# Sequence changes in a nanobody designed against a DUF7673 domain-containing protein

Target, a DUF7673 domain-containing protein: MTKNEESLGKLFGAQLVKSLIDIQATKVLRRLVPAALCHTETGGVVGRLLLGLEDGEAHPFNLNDLRRLDPILQDECLLVIALDGTAMLKVRQRIERDDNGRVVWALLNSMWAPKQPNA

Starting nanobody, numbered sequentially rather than by an antibody scheme: QVQLVESGGGLVQPGGSLRLSCAASGRTFRNYQMNWVRQPPGKGLEWVSGIRWTGRLTTYADSVEGRFTIIRDNDKKMVYLQMTSLKTEDTAVYYCARTKYFLRDLYYEGQGTQVTVSS

Predicted starting complex, target first:
Amino acid sequence: MTKNEESLGKLFGAQLVKSLIDIQATKVLRRLVPAALCHTETGGVVGRLLLGLEDGEAHPFNLNDLRRLDPILQDECLLVIALDGTAMLKVRQRIERDDNGRVVWALLNSMWAPKQPNA
Amino acid sequence: QVQLVESGGGLVQPGGSLRLSCAASGRTFRNYQMNWVRQPPGKGLEWVSGIRWTGRLTTYADSVEGRFTIIRDNDKKMVYLQMTSLKTEDTAVYYCARTKYFLRDLYYEGQGTQVTVSS
């Protein structure tokens, strides 16, 4: 008996789960990337999140910024976080494999990466 | 215990429509992403569609996008798959499934429901 009252049922194979993760990650990014490419407060939140998922040390993300998103966009951001934790491909790799993806990633960095002073 | 019981399958002509139902039980239904998975005759399992716990986010395999719609009713603990423009390649046993553990696992309990699309 599990310690929970709820049975988990029968488990599907890992190959099917990997396919699910790949499809969902691809589709959620196709919604998030256009949002991040808008010069808006919302675009900045999404853009900084995507950069932070690739390199959190270089691109720290303020979790309080999630409060600024409408509920649908907030849920998409939470989904990409969960998918990134389980996915074989990272956010940058997924973005860069699409047409013009290298340009998209460079633009996200230009728009949202923190600028370091020279001195 | 969470039980998942599929129904609504049948024989349809190509171009036809069907609506599959999944009746769920258990107090944590609202905590799961719900999914449809299918097994075509003599082939492996493939993931068809998923819906986040709030019902606001849906995802679809490319082969069904634009033709199928997944819906959930959290109060009634129901998941539906509205299928339109059915093709012979949609012939399969359809299973209702749930996701837990950061989208790493996919579970089912039902026998599935048979959909046959035959010209």
């Amino acid at each position: 008996m599990t310690k929970n009252e709820e049975s988990l049922g029968k488990l599907f194979g890992a190959q099917l789960v990997k396919s699910l993760i790949d499809i969902q990650a691809t589709k959620v990014l196709r919604r998030l990337v256009p949002a991040a490419l808008c010069h808006t407060e919302t675009g900045g939140v999404v853009g900084r999140l995507l950069l932070g998922l690739e390199d959190g040390e270089a691109h720290p993300f303020n979790l309080n910024d999630l409060r600024r998103l409408d509920p649908i966009l907030q849920d998409e951001c939470l989904l990409v976080i969960a998918l990134d934790g389980t996915a074989m491909l990272k956010v940058r790799q997924r973005i860069e494999r699409d047409d013009n993806g290298r340009v998209v990633w460079a633009l996200l960095n230009s728009m949202w990466a923190p600028k370091q002073p020279n001195a | 215990q969470v039980q998942l019981v599929e129904s609504g399958g049948g024989l349809v002509q190509p171009g036809g429509s069907l609506r599959l139902s999944c009746a769920a039980s258990g107090r944590t239904f609202r905590n799961y992403q719900m999914n449809w998975v299918r097994q075509p005759p003599g082939k492996g399992l493939e993931w068809v569609s998923g819906i986040r716990w709030t019902g606001r986010l849906t995802t679809y395999a490319d082969s069904v996008e634009g033709r199928f719609t997944i819906i959930r009713d959290n109060d009634k603990k129901m998941v539906y798959l509205q299928m339109t423009s059915l093709k012979t390649e949609d012939t399969a046993v359809y299973y209702c499934a749930r996701t837990k553990y950061f989208l790493r696992d996919l579970y089912y309990e039902g026998q599935g429901t048979q959909v046959t699309v035959s010209s």

All structures and binding effects here are model predictions, and experiments might show something different.

## 1. L57R

Introduced into this binder, L57R is a predicted setback for binding. Binder Leu57 rests against target Asp75 and Glu76. Arginine might seem a natural partner for these acids, but the variant cannot be placed reliably on the target, so its contacts offer no explanation. The starting design remains the incumbent, the best design so far.

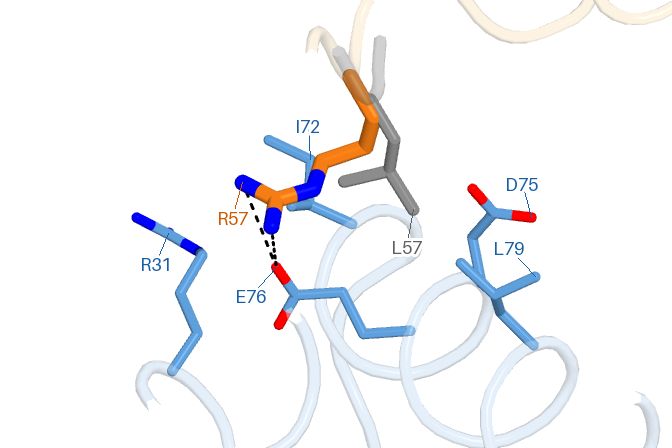
L57R beside target Arg31, Ile72, Asp75, Glu76 and Leu79, with the old side chain gray, the new one orange and target residues blue. In every panel, a dashed line is a polar contact in that particular model; some don't hold up in repeat predictions, and the text doesn't count them.

## 2. T58Q/Y107L

The T58Q/Y107L variant is predicted to bind about as strongly as the incumbent and is not kept. Binder Thr58 only grazes target Arg31, and Gln58 finds no lasting partner. Leu107 keeps the tyrosine's contact with target Leu11 but loses target Leu8, while binder Leu106 gains target Leu20. An aromatic ring at position 107 appears dispensable in this pairing.

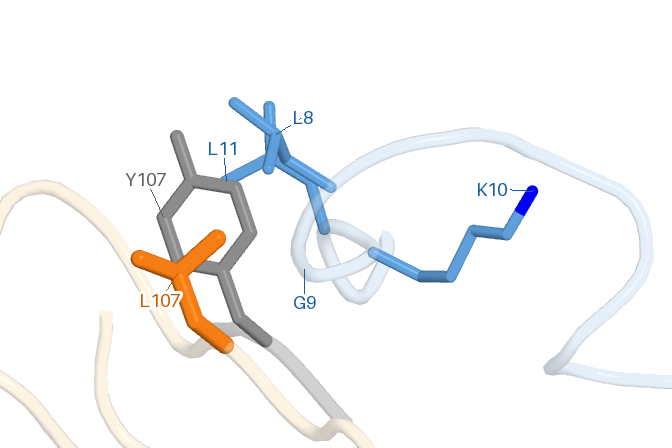
Y107L beside target Leu8, Gly9, Lys10 and Leu11.

## 3. R52S/L103I

Of the incumbent and the R52S/L103I variant, the better predicted binder is the variant. Shortening binder Arg52 to serine gives up contact with target Leu79, while Ile103 sits against target Leu83 as leucine does. Elsewhere, binder Arg56 gains target Pro71 and binder Leu106 gains target Leu20. The benefit may come from adjusted packing, but neither change can be credited alone. Both are carried forward.

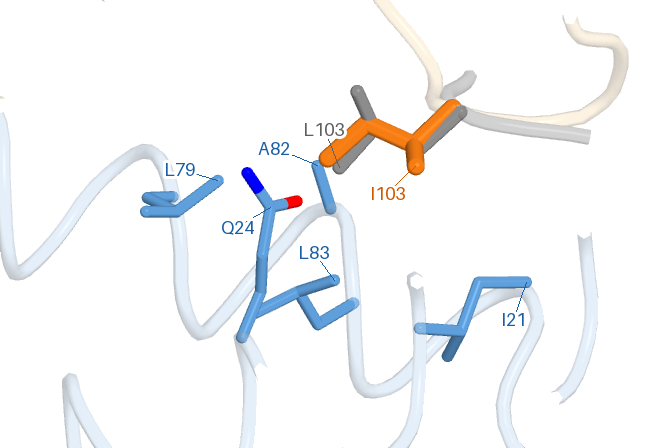
L103I among target Ile21, Gln24, Leu79, Ala82 and Leu83.

## 4. R104T/Y107D

Predicted binding under R104T/Y107D is severely impaired. In the incumbent, binder Arg104 lies against target Thr86, and binder Tyr107 against target Leu8 and Leu11. The variant has no dependable modelled position. Placing a carboxylate near leucines is plausibly costly, as is shortening the arginine, but this trial cannot separate the effects.

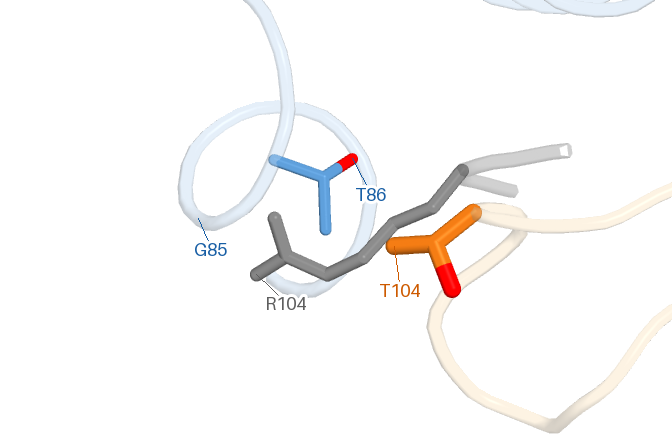
R104T beside target Gly85 and Thr86.

## 5. Q33M

In this binder, Q33M is a neutral change for predicted binding and is not adopted. Binder Gln33 makes only glancing contact with target Gln24, whereas the nonpolar methionine reaches target Leu79. Binder Ile103 gains a backbone hydrogen bond to target Thr86, but binder Arg56 loses target Ile72. These gains and losses may roughly cancel.

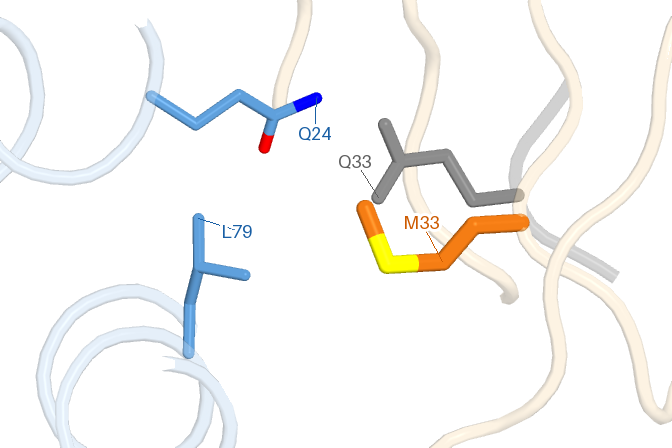
Q33M beside target Gln24 and Leu79.

## 6. R56Y/T59A

The R56Y/T59A variant is expected to bind far less strongly than the incumbent. Binder Arg56 lies along target Pro71 and Ile72 and forms a salt bridge with target Asp75, while binder Thr59 merely brushes target Gln24 and Arg31. Tyrosine cannot supply that charge pairing, which is a plausible cause. However, the changes come together, and the variant's placement is too uncertain to confirm it.

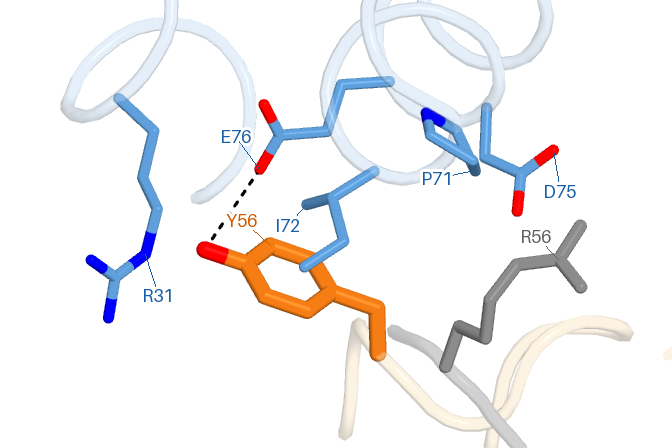
R56Y near target Arg31, Pro71, Ile72, Asp75 and Glu76.

## 7. D105Y/L106R

Between the incumbent and the D105Y/L106R variant, the predictions favor the incumbent by a wide margin. Binder Asp105 touches target Leu11. Binder Leu106 shares a backbone hydrogen bond with target Phe12 and nestles among target Phe12, Leu16 and Leu20. Arginine would bring a charge into this hydrophobic patch, although Tyr105 may also contribute to the loss. No reliable arrangement emerges for the variant.

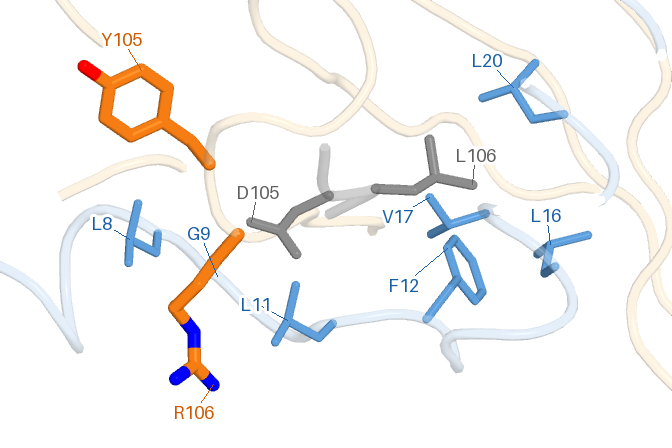
D105Y/L106R, with the variant laid onto the earlier design's pose, near target Leu8, Leu11, Phe12, Leu16 and Leu20.

## 8. Y101F

Modelled binding under Y101F is improved. Binder Tyr101 scarcely reaches target Ala82, whereas Phe101 settles against both Leu78 and Ala82 on a target helix. Removing the hydroxyl probably lets the ring fit this nonpolar surface without burying a polar group. Binder Ile103 also gains target Ile21 and a backbone hydrogen bond to target Thr86, and binder Tyr32 meets target Glu6. The variant becomes the incumbent.

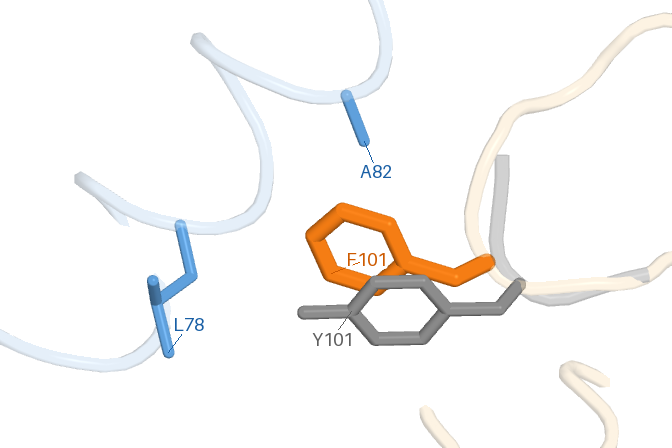
Y101F beside target Leu78 and Ala82.

## 9. F101W/Y108W

Introduced together, F101W/Y108W is a setback for computed binding. Binder Phe101 contacts target Leu78 and Ala82, while binder Tyr108 pairs its backbone with target Lys10 and lies along target Lys10, Leu11 and Phe12. Neither tryptophan holds a consistent contact, and binder Tyr95 loses target Phe12. The larger rings may be too bulky at one or both sites.

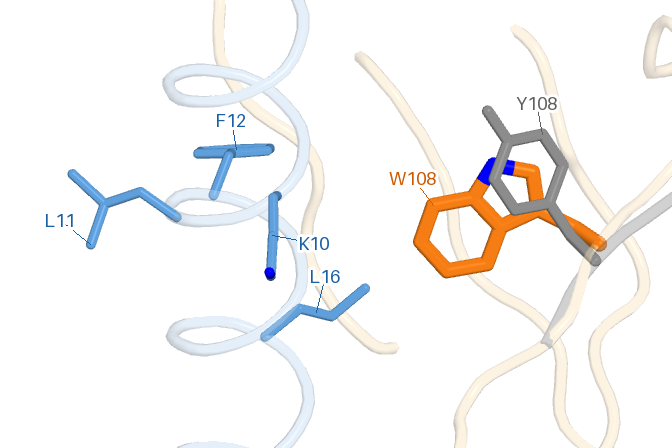
Y108W near target Lys10, Leu11, Phe12 and Leu16.

## 10. D105R

It seems from the predictions that the D105R variant binds about as strongly as the incumbent. Either side chain at binder position 105 leans on target Leu11. Binder Leu45 gains target Leu16, while binder Tyr32 loses target Glu6. Tolerance of a charge reversal suggests that charge matters little here, and Asp105 stays.

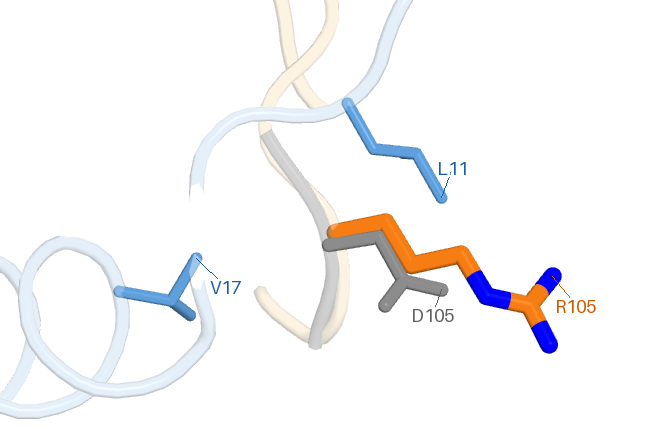
D105R beside target Leu11 and Val17.

## 11. L57I/I103L

Of the incumbent and the L57I/I103L variant, the incumbent is the better modelled binder. Binder Ile57 preserves the contacts with target Asp75, Glu76 and Leu79. Binder Leu103 keeps target Leu83 but loses target Leu20, Ile21 and the backbone hydrogen bond to Thr86, and binder Phe101 slips off target Ala82. This suggests that isoleucine's branching fits position 103 better, though an effect of Ile57 is not excluded.

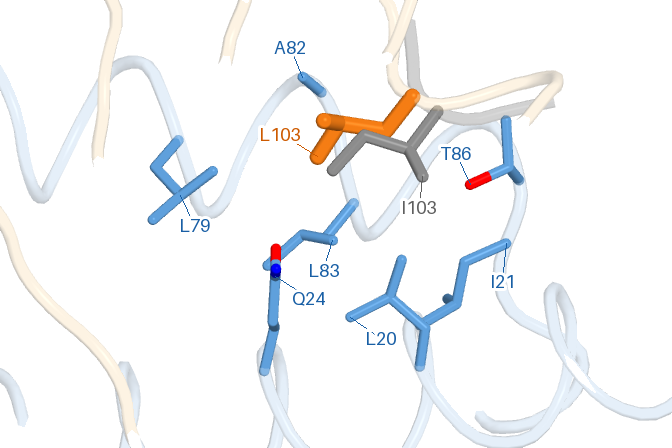
I103L among target Leu20, Ile21, Ala82, Leu83 and Thr86.

## 12. Y107D

Computed binding under Y107D is greatly impaired. Binder Tyr107 covers target Gly9 and Leu11, whereas aspartate has no stable partner. Binder Asp105 also loses target Leu11, and binder Ile103 its hydrogen bond to target Thr86, although binder Gln33 gains one to target Gln24. A negative charge seems poorly suited beside this leucine-bearing target loop. This change alone could account for the loss in trial 4, without showing R104T to be harmless.

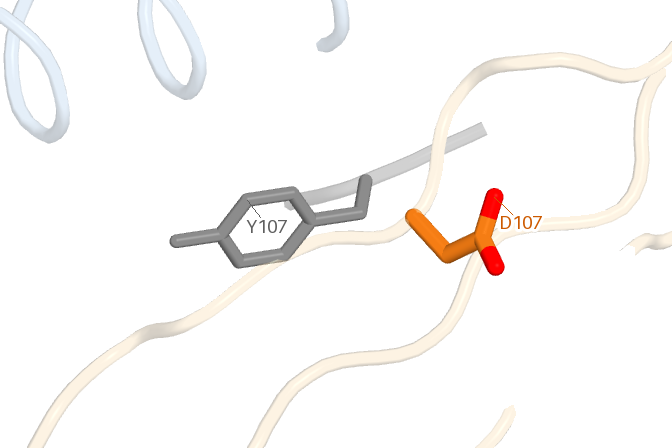
Y107D, with the old binder laid onto the new pose and no target residue close enough to be drawn.

## 13. T54H/R104N

In this binder, T54H/R104N is a large predicted setback. Binder His54 retains threonine's hydrogen bond to target Asp75 and adds packing there. Binder Asn104 only skims target Val17, Ile21 and Thr86, replacing arginine's firmer contact with Thr86. Binder Val37 and Tyr95 lose target Leu16 and Phe12, respectively. Loosened hydrophobic packing may explain the result, but it cannot be assigned to either change.

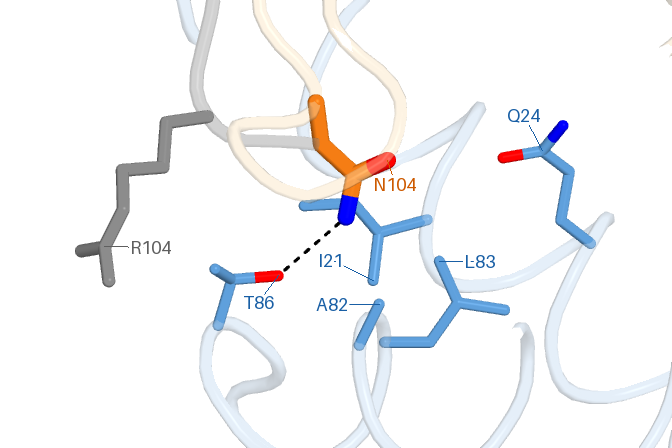
R104N near target Ile21, Gln24, Ala82, Leu83 and Thr86.

## 14. I103F/Y107D

The I103F/Y107D variant is predicted to bind less strongly than the incumbent. Binder Phe103 keeps target Leu20, Ile21 and Leu83 and adds Leu79 and Ala82, but lacks the backbone hydrogen bond to target Thr86. Binder Asp107 again finds no regular partner. The nanobody shifts, and its Val37 and Tyr95 lose target Phe12. The loss is milder than with Y107D alone, so phenylalanine's broader packing may partly compensate.

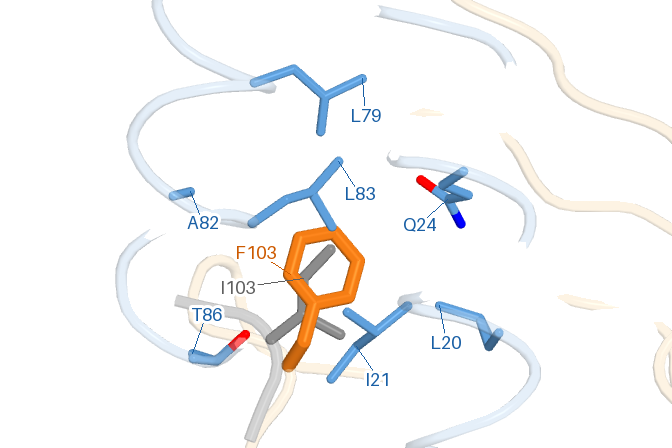
I103F among target Leu20, Ile21, Leu79, Ala82, Leu83 and Thr86.

## 15. T28S/R56S

Between the incumbent and the T28S/R56S variant, the better expected binder is the incumbent. Binder Ser28 loses threonine's hydrogen bond to target Glu6. Binder Ser56 replaces the salt bridge to target Asp75 with a hydrogen bond and no longer reaches target Pro71, while neighboring binder Leu57 loses Asp75. As in trial 6, a long cationic side chain seems useful at position 56, though neither trial isolates it.

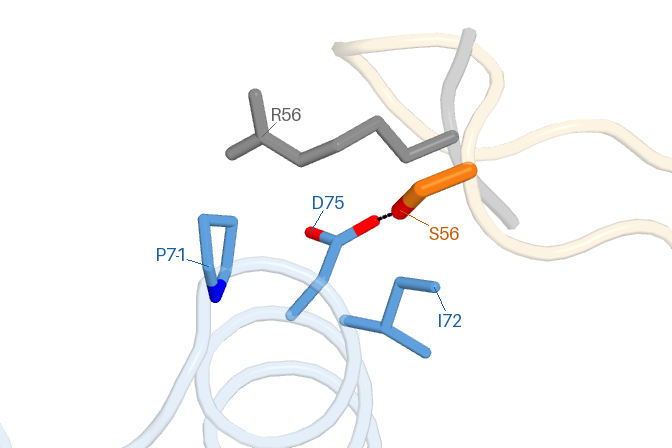
R56S beside target Pro71, Ile72 and Asp75.

## 16. L106W

Predicted binding under L106W is sharply impaired. Binder Trp106 retains the backbone hydrogen bond with target Phe12 and the packing against target Phe12 and Leu20, but trades target Leu16 for Val17 and Gln24. Binder Val37, Leu45 and Thr59 lose target Leu16, Phe12 and Gln24, respectively. The bulky indole probably wedges the target away from the nanobody framework, where leucine allows a close fit.

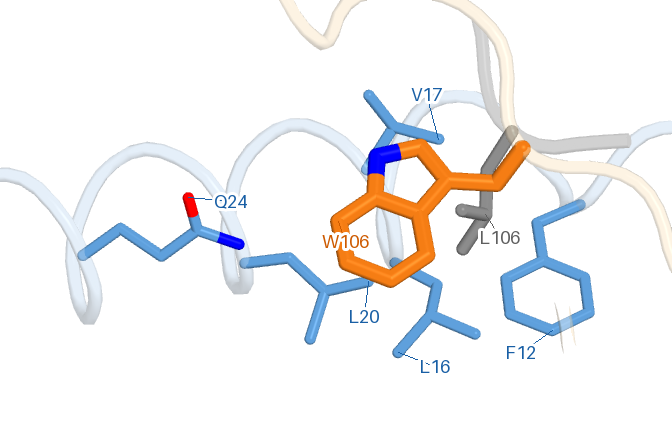
L106W among target Phe12, Leu16, Val17, Leu20 and Gln24.

## 17. S52R/Y107G

Introduced into this binder, S52R/Y107G is an improvement for predicted binding, and both changes are carried forward. Restored binder Arg52 regains target Leu79. Binder Gly107 gives up tyrosine's packing against target Gly9 and Leu11 and sits lightly beside target Leu8, Lys10 and Leu11. Binder Tyr32 moves from target Glu6 to Leu8, binder Gln33 hydrogen-bonds to target Gln24, and binder Leu45 reaches target Leu16.

Either change could drive the gain. Since glycine is accommodated at position 107, the harm from aspartate probably reflects its carboxylate more than the missing ring.

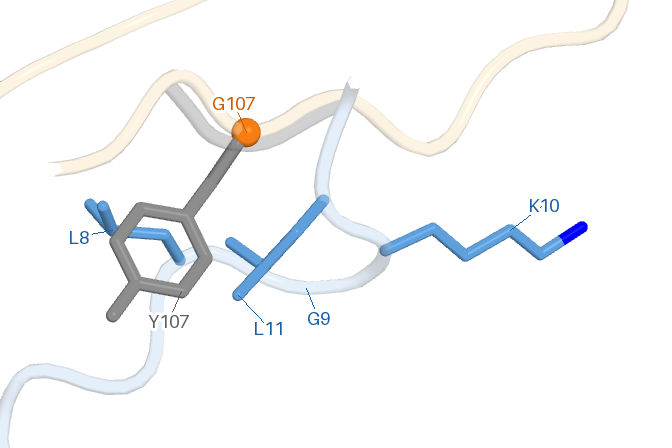
Y107G beside target Leu8, Gly9, Lys10 and Leu11.

## 18. T28K/D105Y

The T28K/D105Y variant is modelled as binding far less strongly than the incumbent. Neither threonine nor lysine at binder position 28 consistently engages the target. Binder Tyr105 keeps target Leu11 and adds target Asn4 and Leu8, yet binder Thr54 loses its hydrogen bond to target Asp75 and binder Arg56 loses target Ile72. The local contacts do not explain so large a loss. D105Y also features in trial 7, but neither trial tests it alone.

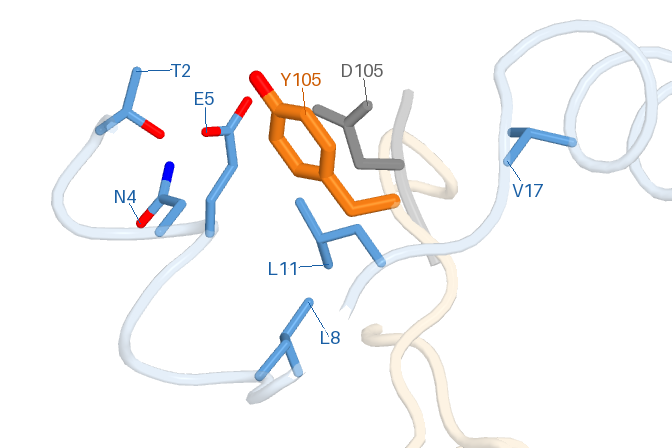
D105Y near target Thr2, Asn4, Glu5, Leu8, Leu11 and Val17.

## 19. Y32R

Of the incumbent and the Y32R variant, neither is predicted to be the better binder. Binder Tyr32 rests on target Leu8, whereas arginine donates a hydrogen bond to the backbone of target Glu6. The polar interaction apparently makes up for the lost packing, and the incumbent is retained.

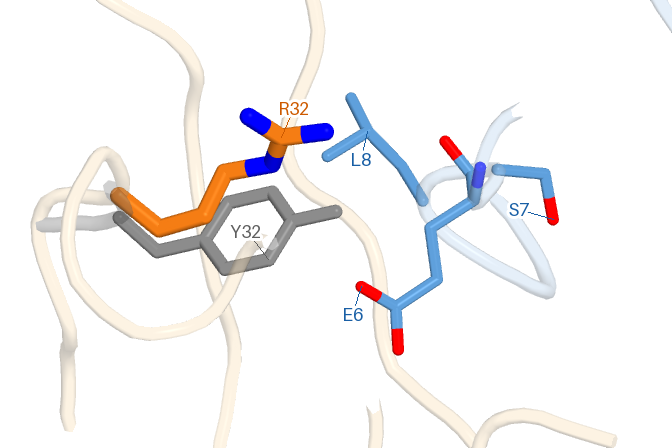
Y32R beside target Glu6, Ser7 and Leu8.

## The best design and what the target favors

The best design is the variant from trial 17: QVQLVESGGGLVQPGGSLRLSCAASGRTFRNYQMNWVRQPPGKGLEWVSGIRWTGRLTTYADSVEGRFTIIRDNDKKMVYLQMTSLKTEDTAVYYCARTKFFIRDLGYEGQGTQVTVSS

It differs from the start by Y101F/L103I/Y107G, with position 52 back at arginine. Its predicted binding is far better than that of the starting design, and its modelled interface is moderately confident.

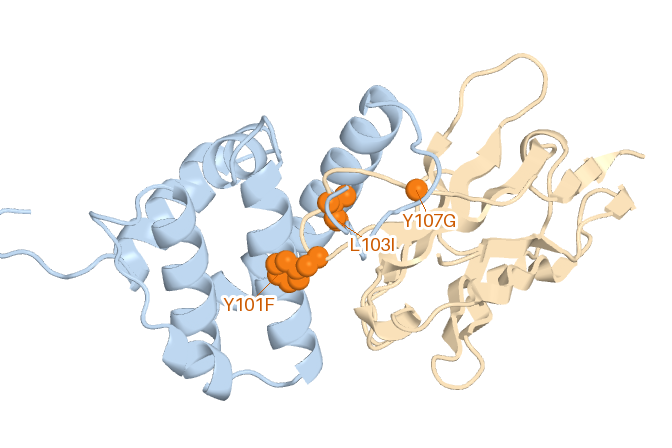
The whole final complex, with the target pale blue, the binder pale orange and side chains that differ from the start as orange spheres.

The predictions favor closely fitted hydrophobic side chains over sheer bulk. Target Phe12, Leu16 and Leu20 are covered collectively by binder Leu106 and framework residues Val37, Leu45, Trp47, Tyr95 and Ala97. Binder position 101 favors phenylalanine over tyrosine beside target Ala82. Isoleucine appears to suit position 103 beside target Leu20 and Ile21, though that evidence comes from paired changes.

The target's N-terminal loop is held through hydrogen bonds to its backbone from binder Arg98, Lys100, Leu106 and Tyr108, and position 107 can do without a side chain. Elsewhere, the favored design has complementary polar groups: binder Thr54 and Arg56 meet target Asp75, and binder Asp62 and Glu65, both unvaried here, pair with target Lys27.

The clearest changes to avoid, according to the predictions, are aspartate at binder position 107, tryptophan at 106 and arginine at 57. Paired changes also caution against replacing binder Arg56 or Arg104, and against arginine at 106, tyrosine at 105 and tryptophan at 101 or 108.